# A nanobody on the leucine-rich surface of somatic embryogenesis receptor kinase 1

The binder covers a surface near the amino terminus of the target, somatic embryogenesis receptor kinase 1 from Pentapetalae. Here a short strand, a helix and neighboring loops present leucines among small polar residues and exposed backbone.

Target sequence: MGSLSRLILSHNPLGGKIPESLGKLGNLFALELQGNGLSGEIPKEPTEAKNLGIVKLSENGLSGEIPEGILNLENLKEFDVSRNELSGKIPRYKIKLSASSFAGNPGLCGDPLAPCNN

Starting nanobody: QVQLQESGGGLVQPGGSLRLSCAASGFTTDNIPMRWYRQAPGEEREFVAFIFEVIDMINYADSVKGRFTISRDNGKNTLYLQMNSLKPEDTAVYFCVATDDYGNDSWGQGTQVTVSS

Structure prediction before any mutation:
């Protein structure tokens, strides 16, 4: 059913939203959708793609908060949501990520960015 | 190697319809993401439509929404573009595009669509 291990469509002006059904791709290792004019929230359903190791969603119009489950995927090695419209506190995460992975989201706060203001 | 062959283009009057086909072969995985692009003379290539129905992802450029329908023949990797209510601005060479597991795009040779009275 979902045998695809890599979904790499960077810099294709697809528009639309990241579909919830992405989690049906049970063998998915790499998700690279940077530069696609995507909007809406990052869905929680990609946490069902338990082999996911690379998540690159930079340079879109994604909004809302980062789901904690995606940052705590067991095999996660690369994560980049820079240059979006994300907001709220960055969830706790275990892997080593620099500020550059989150930069360009004026509404985001918390480590490794500046602390949140209440 | 991945190979893509478009067909179905032609000359049509404004308001008419055409159905483009794209036969795709040589892929290592089934049900890959596919799309249509078009290029009018002297212009840059322009996105038209995208399909990856495994995850319910189907999108259209605003200029064609409601007039064009992208679809795929189950089990054959034949991509279609049903083009209704055609306008002179739809005149272009239409390309089928597929992306492999490594993010490499393969392009067909294109098929000409001409809409004129």
């Amino acid at each position: 059913m979902g045998s695809l291990s890599r979904l790499i469509l960077s810099h294709n002006p697809l528009g639309g939203k990241i579909p919830e059904s992405l989690g049906k791709l049970g063998n998915l290792f790499a998700l690279e959708l940077q530069g696609n004019g995507l909007s809406g929230e990052i869905p929680k359903e990609p946490t069902e793609a338990k082999n996911l190791g690379i998540v690159k969603l930079s340079e879109n119009g994604l909004s809302g908060e980062i789901p904690e489950g995606i940052l705590n995927l067991e095999n996660l090695k690369e994560f980049d949501v820079s240059r979006n419209e994300l907001s709220g506190k960055i969830p706790r995460y275990k892997i080593k990520l620099s500020a550059s992975s989150f930069a360009g989201n004026p509404g985001l706060c918390g480590d490794p960015l500046a602390p949140c203001n209440n | 190697q991945v190979q893509l062959q478009e067909s179905g283009g032609g000359l049509v009057q404004p308001g008419g319809s055409l159905r483009l086909s794209c036969a795709a072969s040589g892929f290592t995985t089934d049900n890959i993401p596919m799309r249509w692009y078009r290029q009018a003379p002297g212009e840059e290539r322009e996105f038209v439509a995208f399909i990856f129905e495994v995850i319910d992802m189907i999108n259209y450029a605003d200029s064609v929404k409601g007039r064009f329908t992208i679809s795929r023949d189950n089990g054959k990797n034949t991509l279609y573009l049903q083009m209704n209510s055609l306008k002179p601005e739809d005149t272009a060479v239409y390309f089928c595009v597929a992306t492999d597991d490594y993010g490499n795009d393969s392009w067909g040779q294109g098929t000409q669509v001409t809409v004129s009275s």

Residues are numbered sequentially along each chain, without an antibody numbering scheme. All structures are predicted, and every binding outcome is computed from them rather than measured. Each step makes one mutation in the parent, the best design so far.

## CDR2 and the target's leucines

The first step changes the binder's asparagine 59 to tyrosine, a predicted gain. Asn59 hydrogen-bonds to the backbone of the target's Gly15. Tyrosine instead lies against Leu14, Gly15, Gly16 and Leu38 and hydrogen-bonds to the Lys17 backbone, while the binder's Met57 picks up the target's Leu7. Glycines leave the main chain exposed, which probably suits a flat ring with a polar tip. This design becomes the parent.

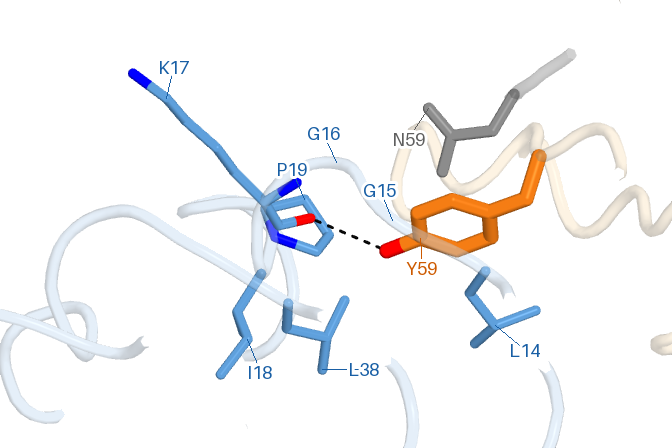
Asparagine 59 to tyrosine, with the old side chain in gray, the new one in orange and target residues, including Leu14 through Pro19 and Leu38, in blue. Each close-up shows one of several predicted models, with close polar atoms joined by dashes; the text follows the consensus of the predictions, so the two can differ.

Mutating phenylalanine 52 to asparagine is predicted to be severely damaging. The parent's ring rests on the target's Leu4 and Leu25, whereas the mutant cannot be placed reliably on the target. A small polar amide is presumably a poor substitute for an aromatic face between leucines.

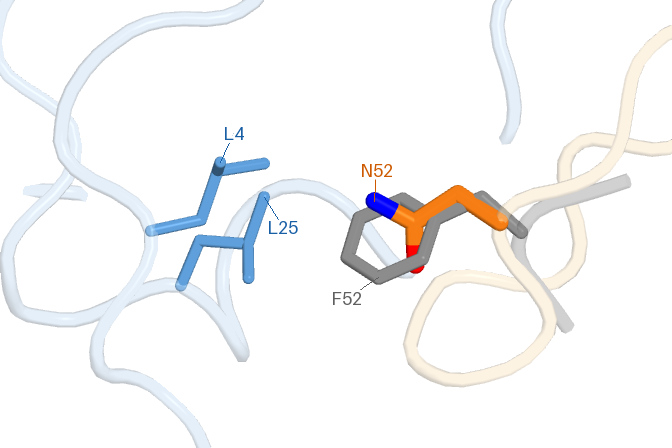
Phenylalanine 52 to asparagine, shown with the target's Leu4 and Leu25.

## CDR3 and CDR1 along the amino-terminal strand

With aspartate 100 changed to alanine in CDR3, computed binding goes down. Asp100 only grazes the target's Leu4, and alanine makes no consistent contact. The neighboring binder residue, Asp101, lets go of the target's Ser3 and Leu4 and forms new hydrogen bonds to Ser5 and the Arg6 backbone. Asp100 may therefore help set the shape of the loop.

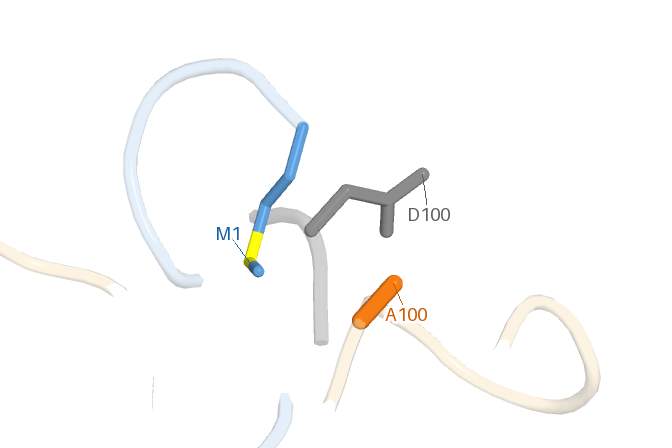
Aspartate 100 to alanine, shown with the target's Met1.

In CDR1, arginine 35 to lysine comes out behind in the prediction. Both side chains are positively charged and both lean on the target's Leu9, so the contacts leave the loss unexplained.

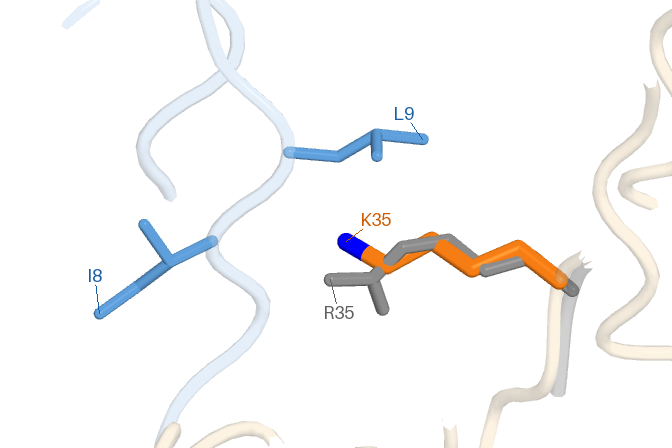
Arginine 35 to lysine, shown with the target's Ile8 and Leu9.

Replacing aspartate 101 with histidine is predicted to destabilize the complex. Histidine preserves the main-chain hydrogen bonds to the target's Ser5 and Arg6 and still touches Ser3 and Leu4, but the side-chain hydrogen bond to Ser3 disappears. A compact carboxylate seems better placed to meet that serine than a ring.

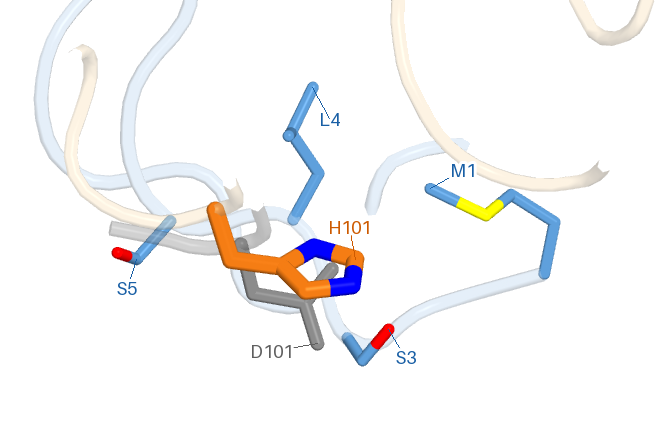
Aspartate 101 to histidine, shown with the target's Met1, Ser3, Leu4 and Ser5.

## The Leu14 loop and the Arg6 edge

Back in CDR2, tyrosine 59 to valine brings a large predicted loss. Where tyrosine spans the target's Leu14, Gly15, Gly16 and Leu38 and bonds to Lys17, valine yields no dependable model of the complex. Its short, branched side chain probably can neither cover the loop nor satisfy its backbone.

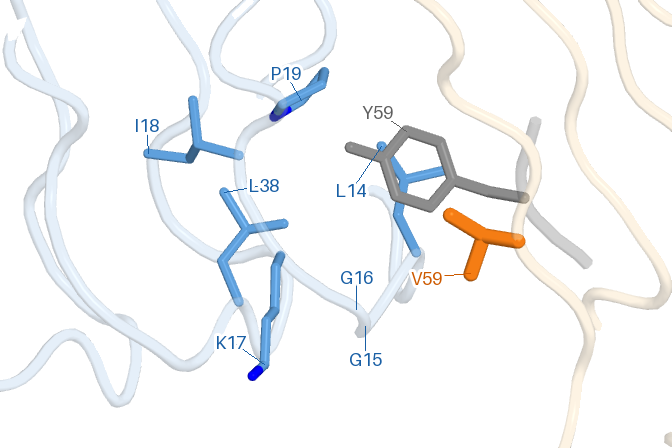
Tyrosine 59 to valine, shown with the target's Leu14 through Pro19 and Leu38.

The mutation of tyrosine 59 to tryptophan also lowers computed binding. The larger ring retains the target's Leu14 and Leu38 but gives up the glycines and the hydrogen bond to Lys17. Shape evidently matters more here than aromatic area.

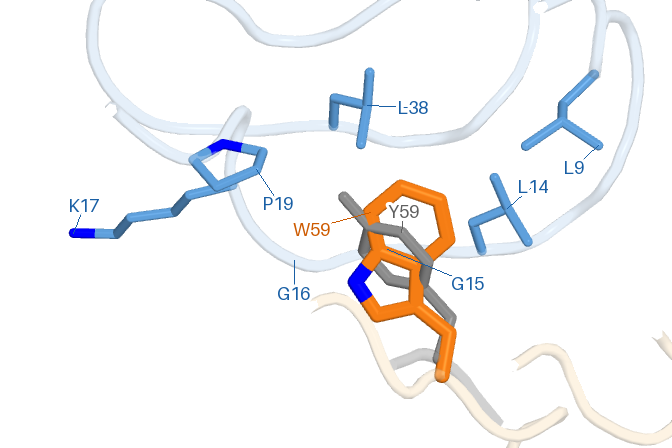
Tyrosine 59 to tryptophan, shown with target residues including Leu14, Gly15, Gly16, Lys17 and Leu38.

Lengthening aspartate 100 to glutamate is predicted to be damaging. The faint contact with the target's Leu4 goes, and the binder's Asp101 again leaves Ser3 and Leu4, forming new hydrogen bonds to Ser5. The binder's Tyr102 also settles against the target's Arg6. Since glutamate keeps the charge yet disturbs the loop much as alanine does, aspartate's particular geometry is the likelier requirement.

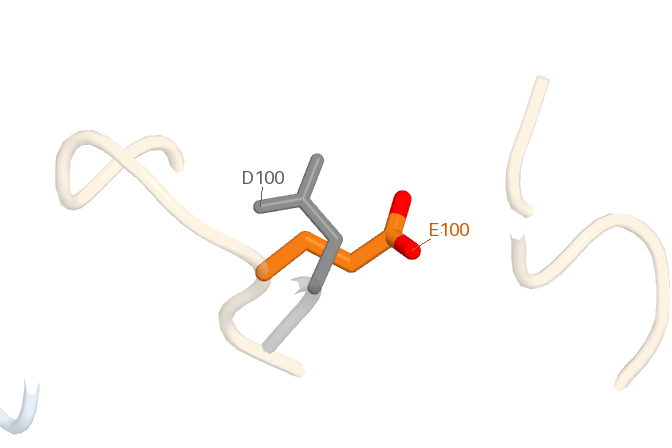
Aspartate 100 to glutamate, with no target residue near enough to be drawn.

Changing glycine 103 to aspartate gives a predicted loss. Glycine merely brushes the target's Arg6, and aspartate makes fuller contact with it, but the binder's Asp101 loses its backbone-to-backbone hydrogen bonds with Ser5 and Arg6. Glycine's flexibility may permit that pairing, which appears to be worth more than an acid beside the arginine.

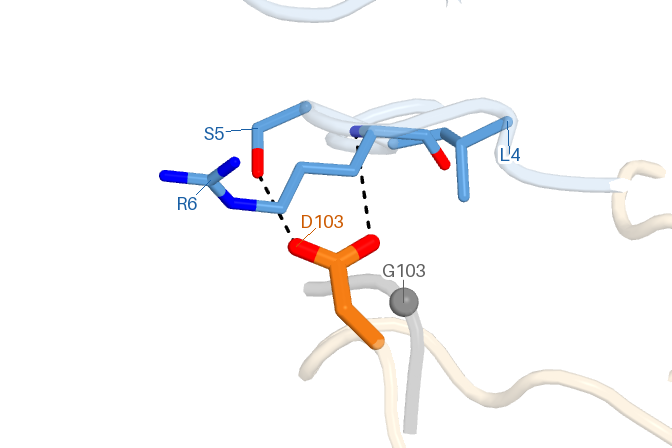
Glycine 103 to aspartate, shown with the target's Leu4, Ser5 and Arg6.

When the step is tyrosine 59 to phenylalanine, computed binding falls. The ring still covers the target's Leu14, Gly15 and Gly16, but the Lys17 hydrogen bond and the Leu38 contact are gone. These side chains differ only by a hydroxyl, which suggests that the group contributes in its own right.

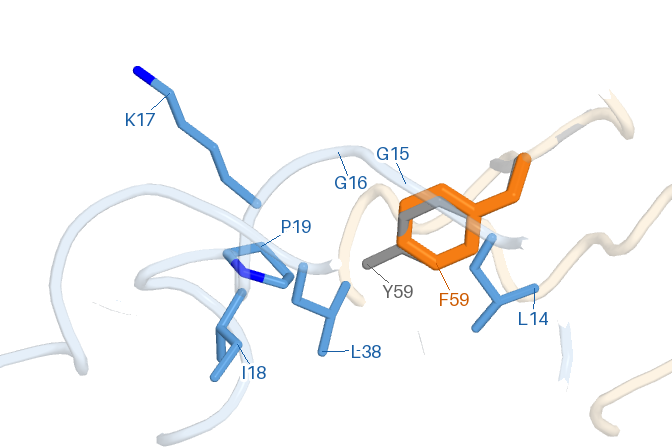
Tyrosine 59 to phenylalanine, shown with the target's Leu14 through Pro19 and Leu38.

The design with tyrosine 59 changed to glutamine trails the parent in the prediction. Of tyrosine's partners on the target, glutamine keeps only Leu14. Nearby, the binder's Ile55 gains the target's Pro19, while Met57 loses Leu7. The ability to form hydrogen bonds seems insufficient without a rigid ring to position the polar group.

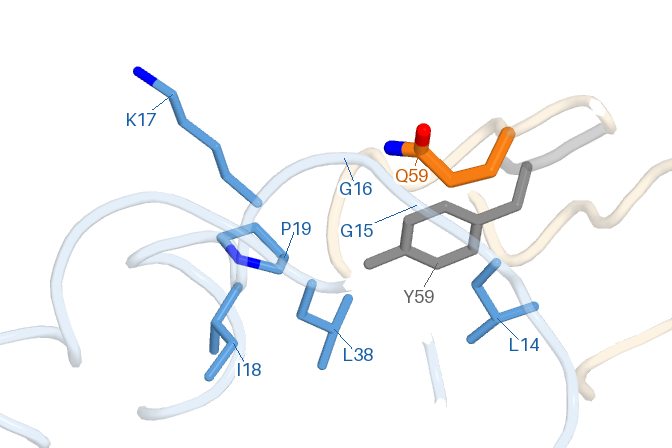
Tyrosine 59 to glutamine, shown with the target's Leu14 through Pro19 and Leu38.

## Between the amino terminus and the helix

Mutating valine 54 to phenylalanine in CDR2 is predicted to stabilize the complex. Valine scarcely reaches the target's Met1, whereas phenylalanine contacts Met1, Gly2, Lys24 and Leu25. The binder's Met57 also gains the target's Leu33. The ring plausibly bridges the chain's start and the helix, burying nonpolar surface beyond valine's reach. The new parent carries Phe54 alongside Tyr59.

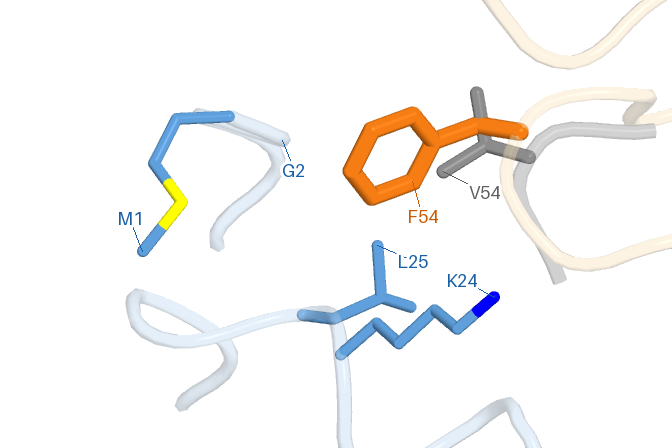
Valine 54 to phenylalanine, shown with the target's Met1, Gly2, Lys24 and Leu25.

In CDR3, tyrosine 102 to proline is a predicted loss. Tyrosine skims the target's Ser5 and Arg6, and proline skims only Arg6. The binder's Asp101 meanwhile trades its hold on Ser3 and Leu4 for a new hydrogen bond to Ser5. Proline restricts the backbone, so the cost may come from reshaping the loop.

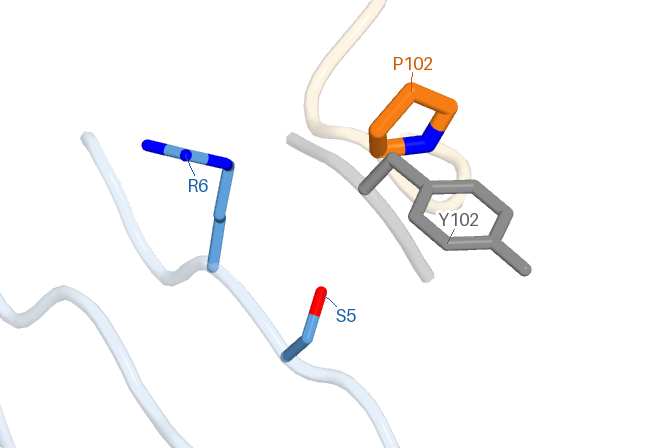
Tyrosine 102 to proline, shown with the target's Ser5 and Arg6.

The change from phenylalanine 52 to tyrosine comes out ahead in the prediction. Either ring sits on the target's Leu4 and Leu25, and no new hydrogen bond appears, so the contacts do not account for the gain. Taken with the asparagine result, it suggests that a polar group is acceptable here provided the ring remains. Tyr52 joins the parent.

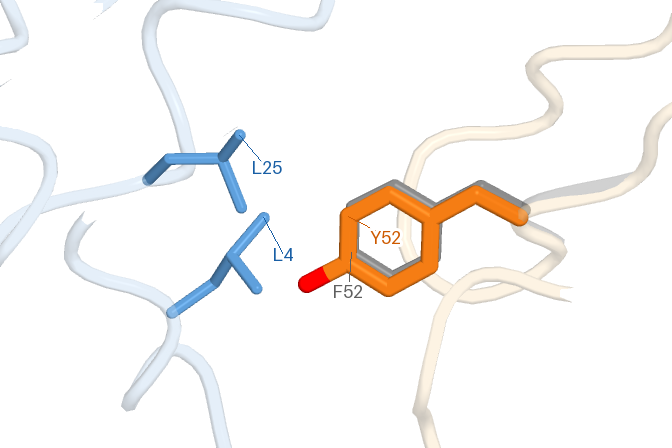
Phenylalanine 52 to tyrosine, shown with the target's Leu4 and Leu25.

## From the Leu14 loop to Leu4

With tyrosine 59 changed to methionine, computed binding drops sharply. Methionine reaches the target's Leu14 and Leu38 but loses the glycines and the Lys17 hydrogen bond, and the binder's framework residue Tyr37 stops packing against the target's Asn12. A flexible nonpolar chain apparently cannot replace the ring and hydroxyl. Tryptophan keeps the same leucines at less cost, however, so the size of this loss is only partly explained.

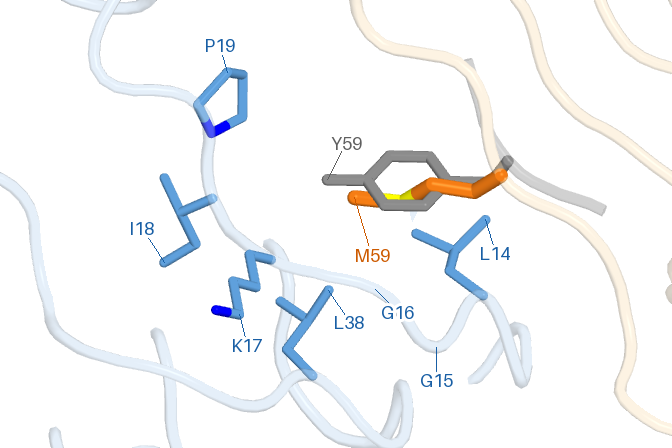
Tyrosine 59 to methionine, shown with the target's Leu14 through Pro19 and Leu38.

Trimming proline 33 to alanine in CDR1 is predicted to be damaging. Proline nestles against the target's Leu4, while alanine has no lasting contact with the target. The proline ring probably supplies nonpolar surface and may also stiffen its loop.

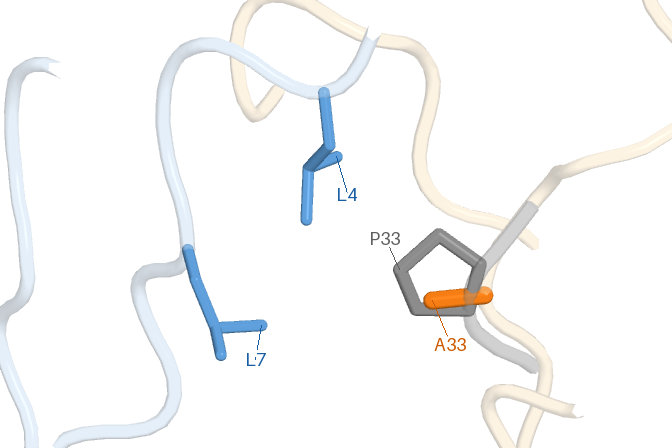
Proline 33 to alanine, shown with the target's Leu4 and Leu7.

The mutation of aspartate 101 to tyrosine is predicted to destabilize the complex. Like histidine, tyrosine keeps the main-chain bonds to the target's Ser5 and Arg6 and the packing against Ser3 and Leu4, but lacks the hydrogen bond to Ser3. The shared pattern points to that bond as aspartate's advantage.

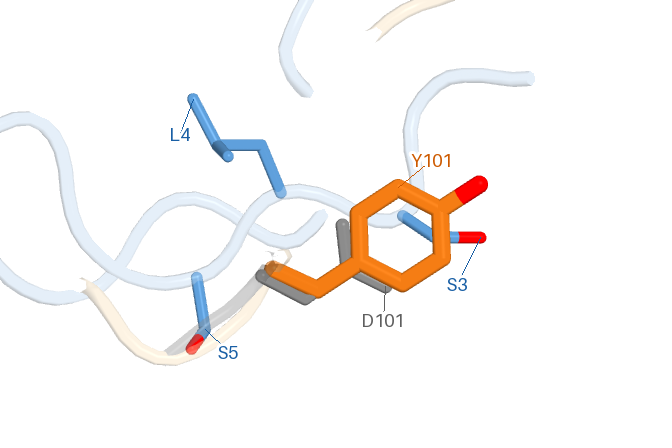
Aspartate 101 to tyrosine, shown with the target's Ser3, Leu4 and Ser5.

## The whole interface

The best design combines three CDR2 mutations: phenylalanine 52 to tyrosine, valine 54 to phenylalanine and asparagine 59 to tyrosine. It comes out far ahead of the starting nanobody in the prediction, with a confidently modelled interface.

Final nanobody: QVQLQESGGGLVQPGGSLRLSCAASGFTTDNIPMRWYRQAPGEEREFVAFIYEFIDMIYYADSVKGRFTISRDNGKNTLYLQMNSLKPEDTAVYFCVATDDYGNDSWGQGTQVTVSS

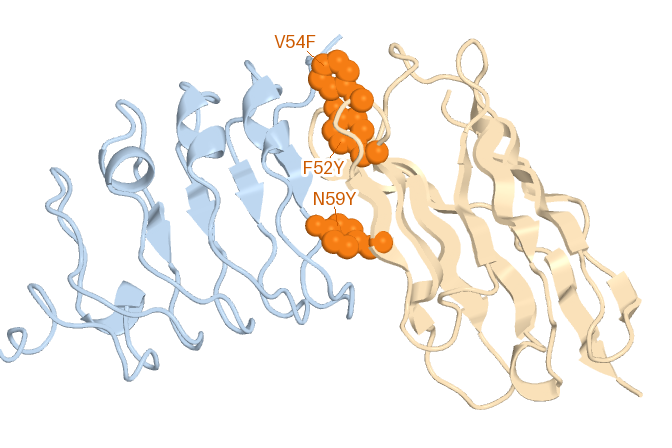
The final complex, with the target in pale blue, the binder in pale orange and the side chains that differ from the start as orange spheres.

On this target, the predictions favor aromatic side chains in CDR2. Position 59 prefers tyrosine, with its ring over the target's Leu14–Gly16 loop and its hydroxyl at the Lys17 backbone. Position 52 needs a ring against Leu4 and Leu25, preferably tyrosine, and position 54 favors phenylalanine between Met1 and the helix. The binder's Tyr37, Phe47, Phe50, Ile55 and Met57 also line the interface, though their alternatives are untested.

Along the target's amino-terminal strand, the predictions favor keeping the binder's Pro33 against Leu4, Arg35 against Leu9, and Asp101 bonded to Ser3 with its backbone paired to Ser5 and Arg6. They argue most strongly against asparagine at 52 and valine or methionine at 59. They also disfavor rings at 101, and changes to Asp100, Tyr102 or Gly103 that unsettle Asp101, even though those residues themselves hardly touch the target.